User: The target is a FimD/PapC C-terminal domain-containing protein from Gammaproteobacteria, possibly one domain of it: MKFETDQRRPFQLRAQRADGAPLPFGAEVKDENDRSVGFVGQASVLYLRAEQPPTALTVQLRDGRCHIAKPTLALDASPGVCR

The starting binder is a nanobody: QVQLVESGGGPVEAGGSLRLSCAASGRTDSLYAMAWFRQAPGKEREFLSVLFWAFNITSIADSVKGRFTMSRDPAKITVYLQMNGLKPEDTAVYYCAATPRGRYAAVDDDDEVDDWGQGTQVTVSS

A model of the two together, with the target as the first chain:
């Protein structure tokens, strides 16, 4: 008998819009395969749960989307820029 | 669409506690977030807390942090708001809100909410 386990790993990063503004609190974050992998938390910190490190992120905005290419998934790195 | 039914409101003395419930039904398979808001008479609707459904992670507004907590029962597709240390200024209609995946830019913006409950009155006497 096999037991299913949650294989999602936690990742976090700071991110901002191209003009330096914070991303909207609670916005949905998707990976390169359009799968929901997290959300924008307070202080524009992205909280992610994924089986593998995402190689790109998309943030859902009120009037569209923005993209973070090749994110560094660490809080102490320079903020990811969502374009 | 998601139908939301709040319950558990009512009168309570200052310093007391209440637990609000919000049961979701209908198209719940694409649920992204559920949230609590309140609106006191003559004031704008105020965001209180959100639970991100797929992640079971909550965030609580600073104004009620330490007094209010949010939780869920996934089997009943229900969220709860535990309110402790209630004050007369907590008197308001409390609303449950739901947002589907793929739509929401900000969960604390009541203009972006897709589905609202009817609200439940909380009245805190001094």
């Amino acid at each position: 008998m096999k037991f299913e386990t949650d294989q999602r790993r936690p990742f976090q990063l700071r991110a901002q819009r191209a003009d330096g503004a914070p991303l909207p609190f609670g916005a949905e974050v998707k990976d390169e395969n359009d799968r929901s992998v997290g959300f924008v938390g307070q202080a524009s910190v992205l909280y992610l749960r994924a089986e593998q490190p995402p190689t790109a992120l998309t943030v859902q905005l009120r009037d569209g989307r923005c993209h973070i290419a090749k994110p560094t998934l660490a809080l102490d790195a320079s903020p990811g820029v969502c374009r | 669409q998601v139908q939301l039914v709040e319950s558990g409101g009512g009168p309570v003395e200052a310093g007391g506690s209440l637990r609000l419930s919000c049961a979701a039904s209908g198209r719940t398979d694409s649920l992204y977030a559920m949230a609590w808001f309140r609106q006191a008479p003559g004031k704008e609707r105020e965001f209180l807390s959100v639970l991100f459904w797929a992640f079971n992670i909550t965030s609580i507004a600073d104004s009620v942090k330490g007094r209010f907590t949010m939780s869920r029962d996934p089997a009943k597709i229900t969220v709860y708001l535990q309110m402790n240390g209630l004050k007369p200024e907590d008197t308001a209609v409390y609303y449950c809100a739901a947002t589907p995946r793929g739509r929401y830019a900000a969960v604390d913006d009541d203009d972006e909410v897709d589905d609202w409950g009817q609200g439940t009155q909380v009245t805190v006497s001094s």

Where do they meet?

Reply: The site covers the target's strand residues G26 to E28, V37 to V40, Q42, Y47, R49, Q60 and L61, along with loop residues such as F25 and R62. The nanobody uses all three CDR loops and framework residue F47. Numbering is sequential along each chain and follows no antibody scheme. All structures and binding effects here are computed, and none is measured.

User: What does I57K do in the binder's CDR2?

Reply: The modelled interaction gets weaker. Lysine still rests against target F39, as isoleucine does, but binder V107 loses its backbone hydrogen bond with target F25 and its contact with G26. A positive charge near target R49 may be unwelcome. The starting design remains the parent sequence, the best so far and the base for the next mutation.

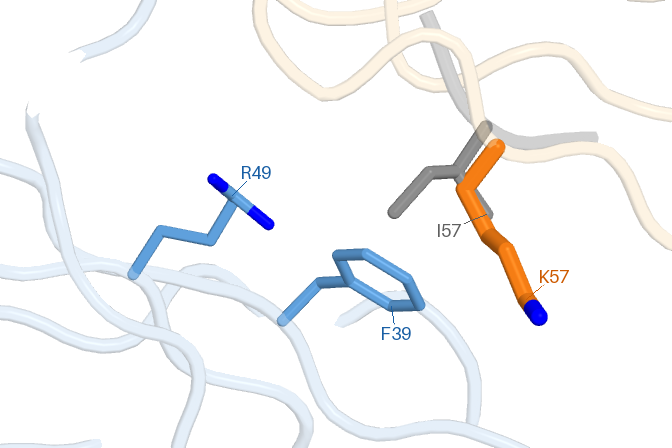
I57K beside target F39 and R49, with the old side chain gray, the new one orange and the target blue. Dashes in these pictures mark polar contacts in a single prediction; the discussion ignores those that don't recur across predictions.

User: And Y32S+R103N?

Reply: This pair is predicted to be strongly deleterious. In CDR1, Y32 lies against target E28 and hydrogen-bonds to the backbone of G26 and E28, whereas R103 in CDR3 only grazes E28. The variant has no reliable placement on the target. Losing the ring is the likelier cause, though the two mutations are not separated.

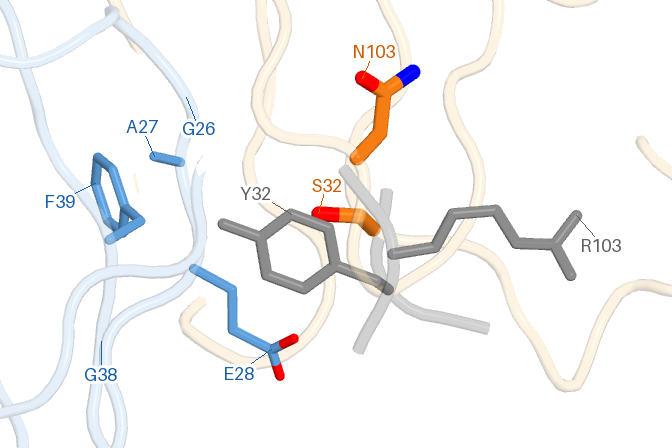
Y32S+R103N, with target G26, A27, E28, G38 and F39.

User: What about F55H alone?

Reply: It underperforms badly in silico. The binder's F55, in CDR2, lies across target V37, G38, F39 and R49, and with histidine the binding mode becomes uncertain. This patch apparently needs more hydrophobic surface than a smaller, polar ring supplies.

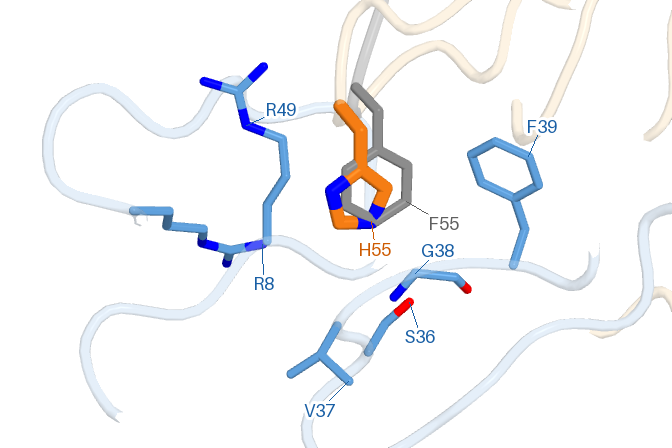
F55H, with target V37, G38, F39 and R49.

User: How does V50I+S59R+R101W fare?

Reply: The modelled interaction gets much weaker, and no dependable complex emerges. In the parent sequence, V50 and S59 of CDR2 both touch target F25, S59 hydrogen-bonds to Q42, and R101 of CDR3 brushes E28. All three replacements are larger, so crowding is plausible, particularly around F25, but no single one can be blamed.

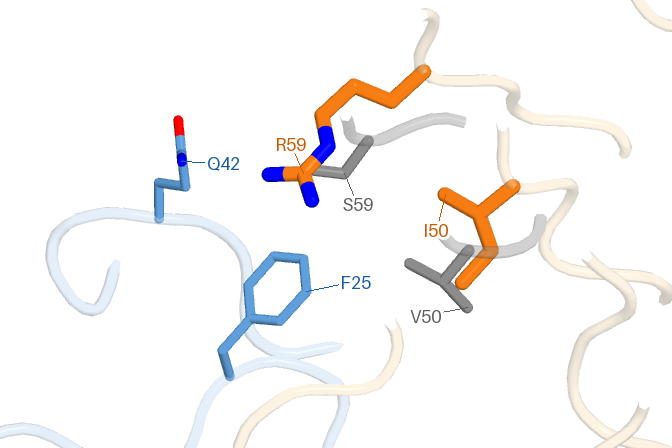
S59R and V50I, with target F25 and Q42.

User: What happens with G102L+A105V in CDR3?

Reply: The design underperforms in silico. Binder G102 makes a backbone hydrogen bond to target E28, while leucine holds no lasting contact. Binder A105 pairs with the backbone of target A27 and touches L61 and R62, while valine keeps only R62. Binder R101 gains a salt bridge to E28, but Y32 loses its bond to that residue's backbone. The extra bulk probably disturbs how the loop lies along the strand.

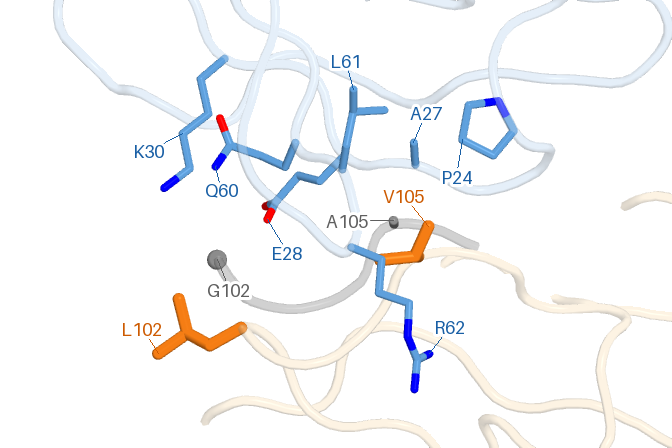
A105V+G102L, with target A27, E28, L61 and R62.

User: And Y32F?

Reply: This mutation is predicted to be beneficial, and it enters the parent sequence. Removing the hydroxyl gives up the hydrogen bonds to the backbone of target G26 and E28, yet the ring stays against E28 and also meets A27. The ring's packing seems to matter more than those bonds, which may not repay the cost of taking a hydroxyl out of water.

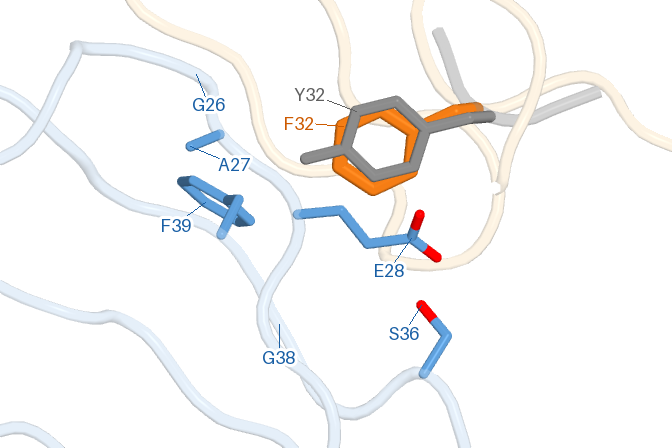
Y32F, with target G26, A27 and E28.

User: What does G102E+R103Y+Y104N do on that background?

Reply: The modelled interaction gets weaker. The backbone bond from binder position 102 to target E28 disappears, and position 103 loses a faint contact with Q60. Binder Y104 leans on target R62, whereas asparagine only skims E28 and Q60. New contacts, binder F32 with target F39 and an R101 salt bridge to E28, evidently do not compensate.

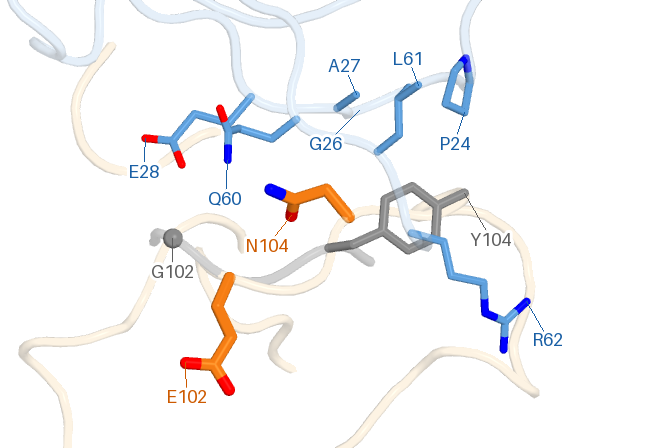
Y104N and G102E, with target E28, Q60 and R62.

User: What about F55I+D108S?

Reply: In silico it falls far below the parent sequence, with no trustworthy docking arrangement. Isoleucine is hydrophobic but lacks the flat face that F55 lays over target V37 to F39 and R49. Serine also replaces CDR3's D108, which touches target F25, so either mutation could contribute.

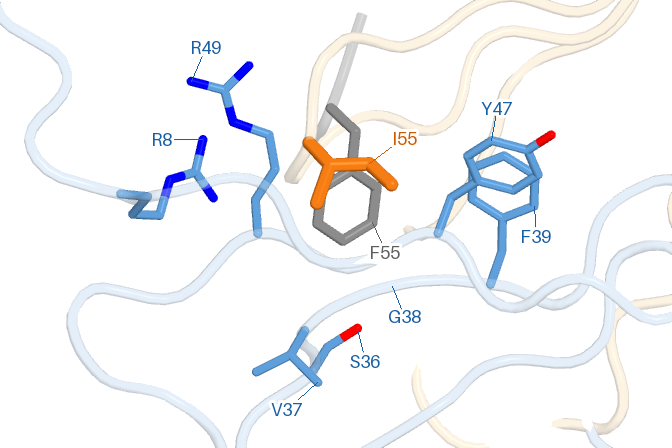
F55I, with target V37, G38, F39 and R49.

User: And F32S+I57V?

Reply: The predicted effect is severely deleterious, and the binder's position is left unresolved. Serine removes the ring that covers target A27 and E28, while valine shortens the side chain touching target F39. Both designs with serine at binder position 32 fare very poorly, though each carries a second mutation.

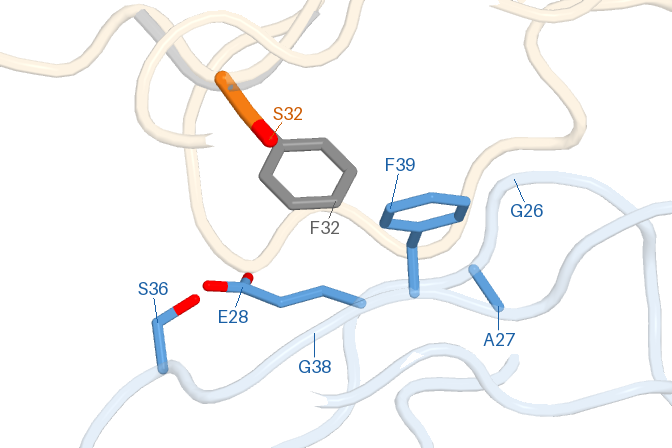
F32S laid onto the parent sequence's pose, with target G26, A27 and E28.

User: What does F32Q do by itself?

Reply: It makes the modelled interaction much weaker. Glutamine hydrogen-bonds to the backbone of target G26, but the ring's packing on A27 and E28 is gone. The binder shifts, and its A54 loses a backbone hydrogen bond to target R8. This single mutation suggests that a polar contact cannot stand in for the aromatic ring.

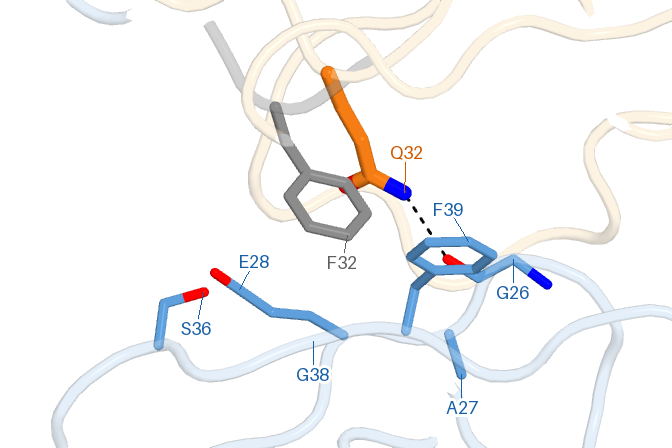
F32Q, with target G26, A27 and E28.

User: How about I57H+D110P+E112D?

Reply: This design outperforms the parent sequence in silico and replaces it. H57 keeps the contact with target F39 and also reaches Y47, a reasonable aromatic setting for its ring. In CDR3, D112 preserves the salt bridge that E112 makes with target R62. Position 110 has no regular target contact before or after, though proline could stiffen the loop. The gain comes despite loss of the bond from binder A54 to target R8, and cannot be assigned to one mutation.

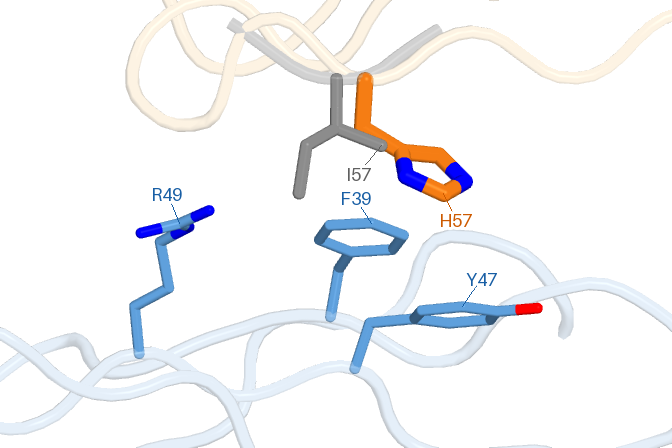
I57H, with target F39, Y47 and R49.

User: What is the effect of F55L+Y104L+D112E?

Reply: It is predicted to be highly deleterious. L55 touches target F39, Y47 and R49 but gives up V37 and G38. In the parent sequence, Y104 spreads over target P24, Q60, L61 and R62, and leucine retains only Q60. E112 keeps the salt bridge to R62, and binder F52 picks up target F25. The two lost rings are the likeliest explanation.

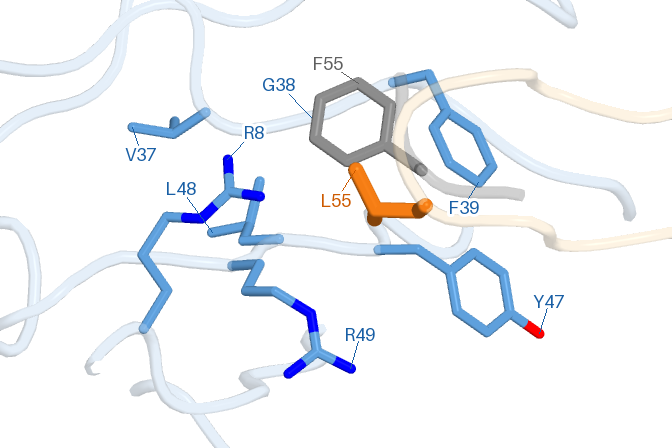
F55L, with target V37, G38, F39, Y47 and R49.

User: And F52M in CDR2?

Reply: The modelled interaction gets weaker. Methionine touches the same target residues as phenylalanine, G26 and F39, so the contacts alone do not explain the drop. A rigid ring may fit this surface better than a flexible chain.

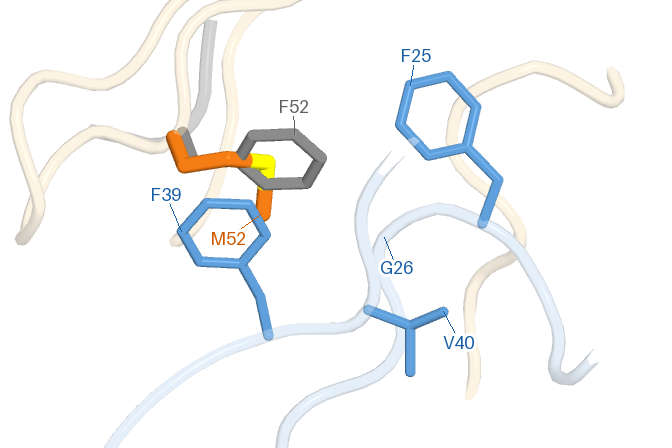
F52M, with target G26 and F39.

User: What about F52G+F55S+D108N?

Reply: It underperforms by a wide margin in silico, with no convincing bound arrangement. Both binder rings that meet target F39 are removed, which probably strips away much of the hydrophobic interface. Any effect of changing D108, beside target F25, cannot be separated from that.

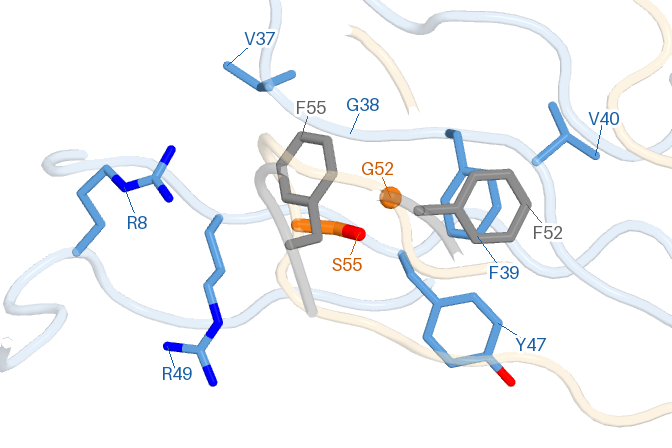
F55S and F52G, with target V37, G38, F39 and R49.

User: What does T99H+R101G do in CDR3?

Reply: The modelled interaction gets stronger, and both mutations join the parent sequence. The contacts offer no clear reason: neither threonine nor histidine at 99 engages the target consistently, and both arginine and glycine at 101 make only glancing contact with target E28. An effect on loop shape is possible.

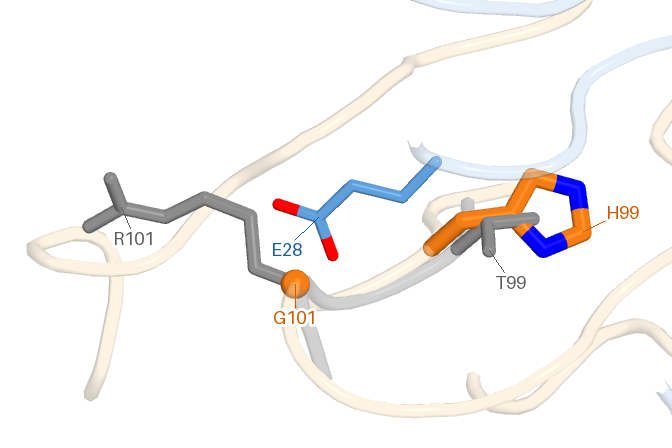
R101G+T99H, with target E28.

User: And F55P+A106P?

Reply: This combination is predicted to be very deleterious. P55 contacts target F39, Y47 and R49 but leaves V37 and G38. In CDR3, A106 only brushes target F25, and proline adds a faint touch on R62. Binder W53 and I77 gain contacts with target F3, apparently too little to offset the missing ring or any backbone strain from the prolines.

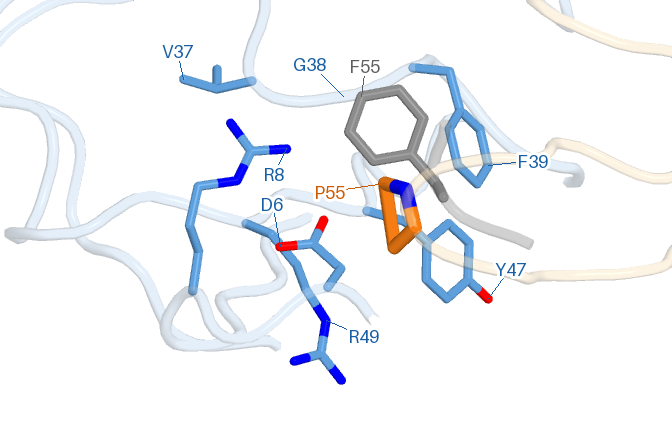
F55P, with target V37, G38, F39, Y47 and R49.

User: How does F32R+S59R+G102P fare?

Reply: The modelled interaction gets far weaker, and the complex cannot be placed with confidence. The mutations remove the binder's ring against target E28, put a long charged chain where S59 touches target F25, and restrict the backbone where G102 hydrogen-bonds to E28. Any of them could be responsible.

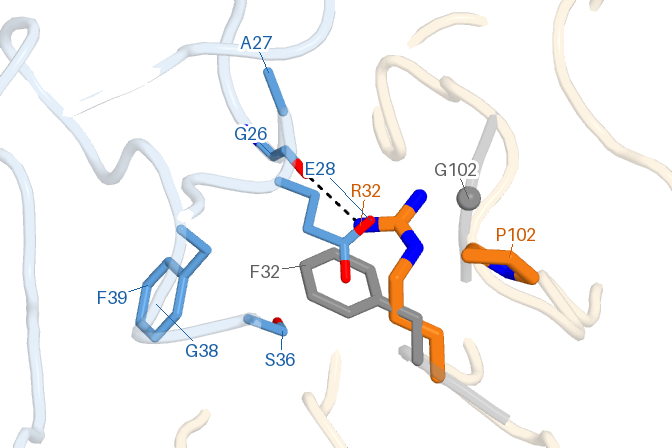
F32R and G102P, with target G26, A27 and E28.

User: Which design is best overall?

Reply: It is the one carrying Y32F+I57H+T99H+R101G+D110P+E112D: QVQLVESGGGPVEAGGSLRLSCAASGRTDSLFAMAWFRQAPGKEREFLSVLFWAFNHTSIADSVKGRFTMSRDPAKITVYLQMNGLKPEDTAVYYCAAHPGGRYAAVDDPDDVDDWGQGTQVTVSS

It far outperforms the starting design in silico, and its interface is predicted with confidence, including the bond from binder A54 to target R8 once again. Whether it really binds is unknown.

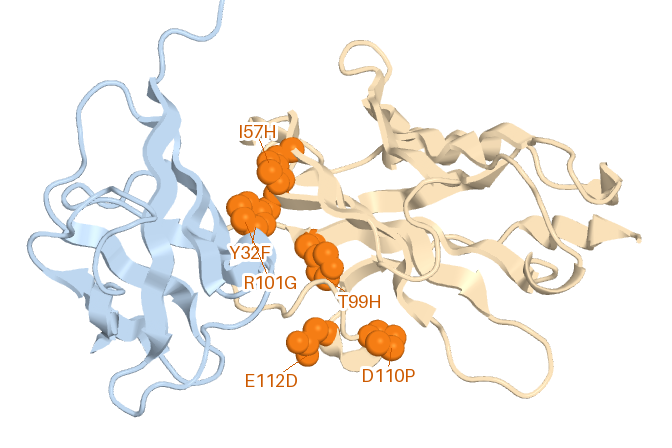
The whole final complex, with the target pale blue, the binder pale orange and side chains that differ from the start as orange spheres.

User: What does this target want from a binder?

Reply: The predictions favor aromatic rings laid over its exposed strands. On the binder, that means phenylalanine at 55 across target V37 to F39 and R49, at 52 against G26 and F39, and at 32 against E28. Single mutations support each of these. With less direct evidence, they favor histidine at 57 beside target F39 and Y47, and tyrosine at 104 over P24 and Q60 to R62.

Target F25 is surrounded by binder F47, V50, S59, V107 and D108, with V107 also pairing with its backbone. The best design keeps all of these, along with glycine at 102 for the backbone bond to target E28 and an acidic residue at 112 for the salt bridge to R62.

The predictions disfavor small or strongly polar replacements at 32, any tested departure from phenylalanine at 52 or 55, and lysine at 57. Extra bulk at 59, 102 or 105 also looks risky, although those mutations appear only in combinations. A new hydrogen bond or salt bridge does not rescue the modelled interaction in these designs when ring packing or backbone pairing is lost.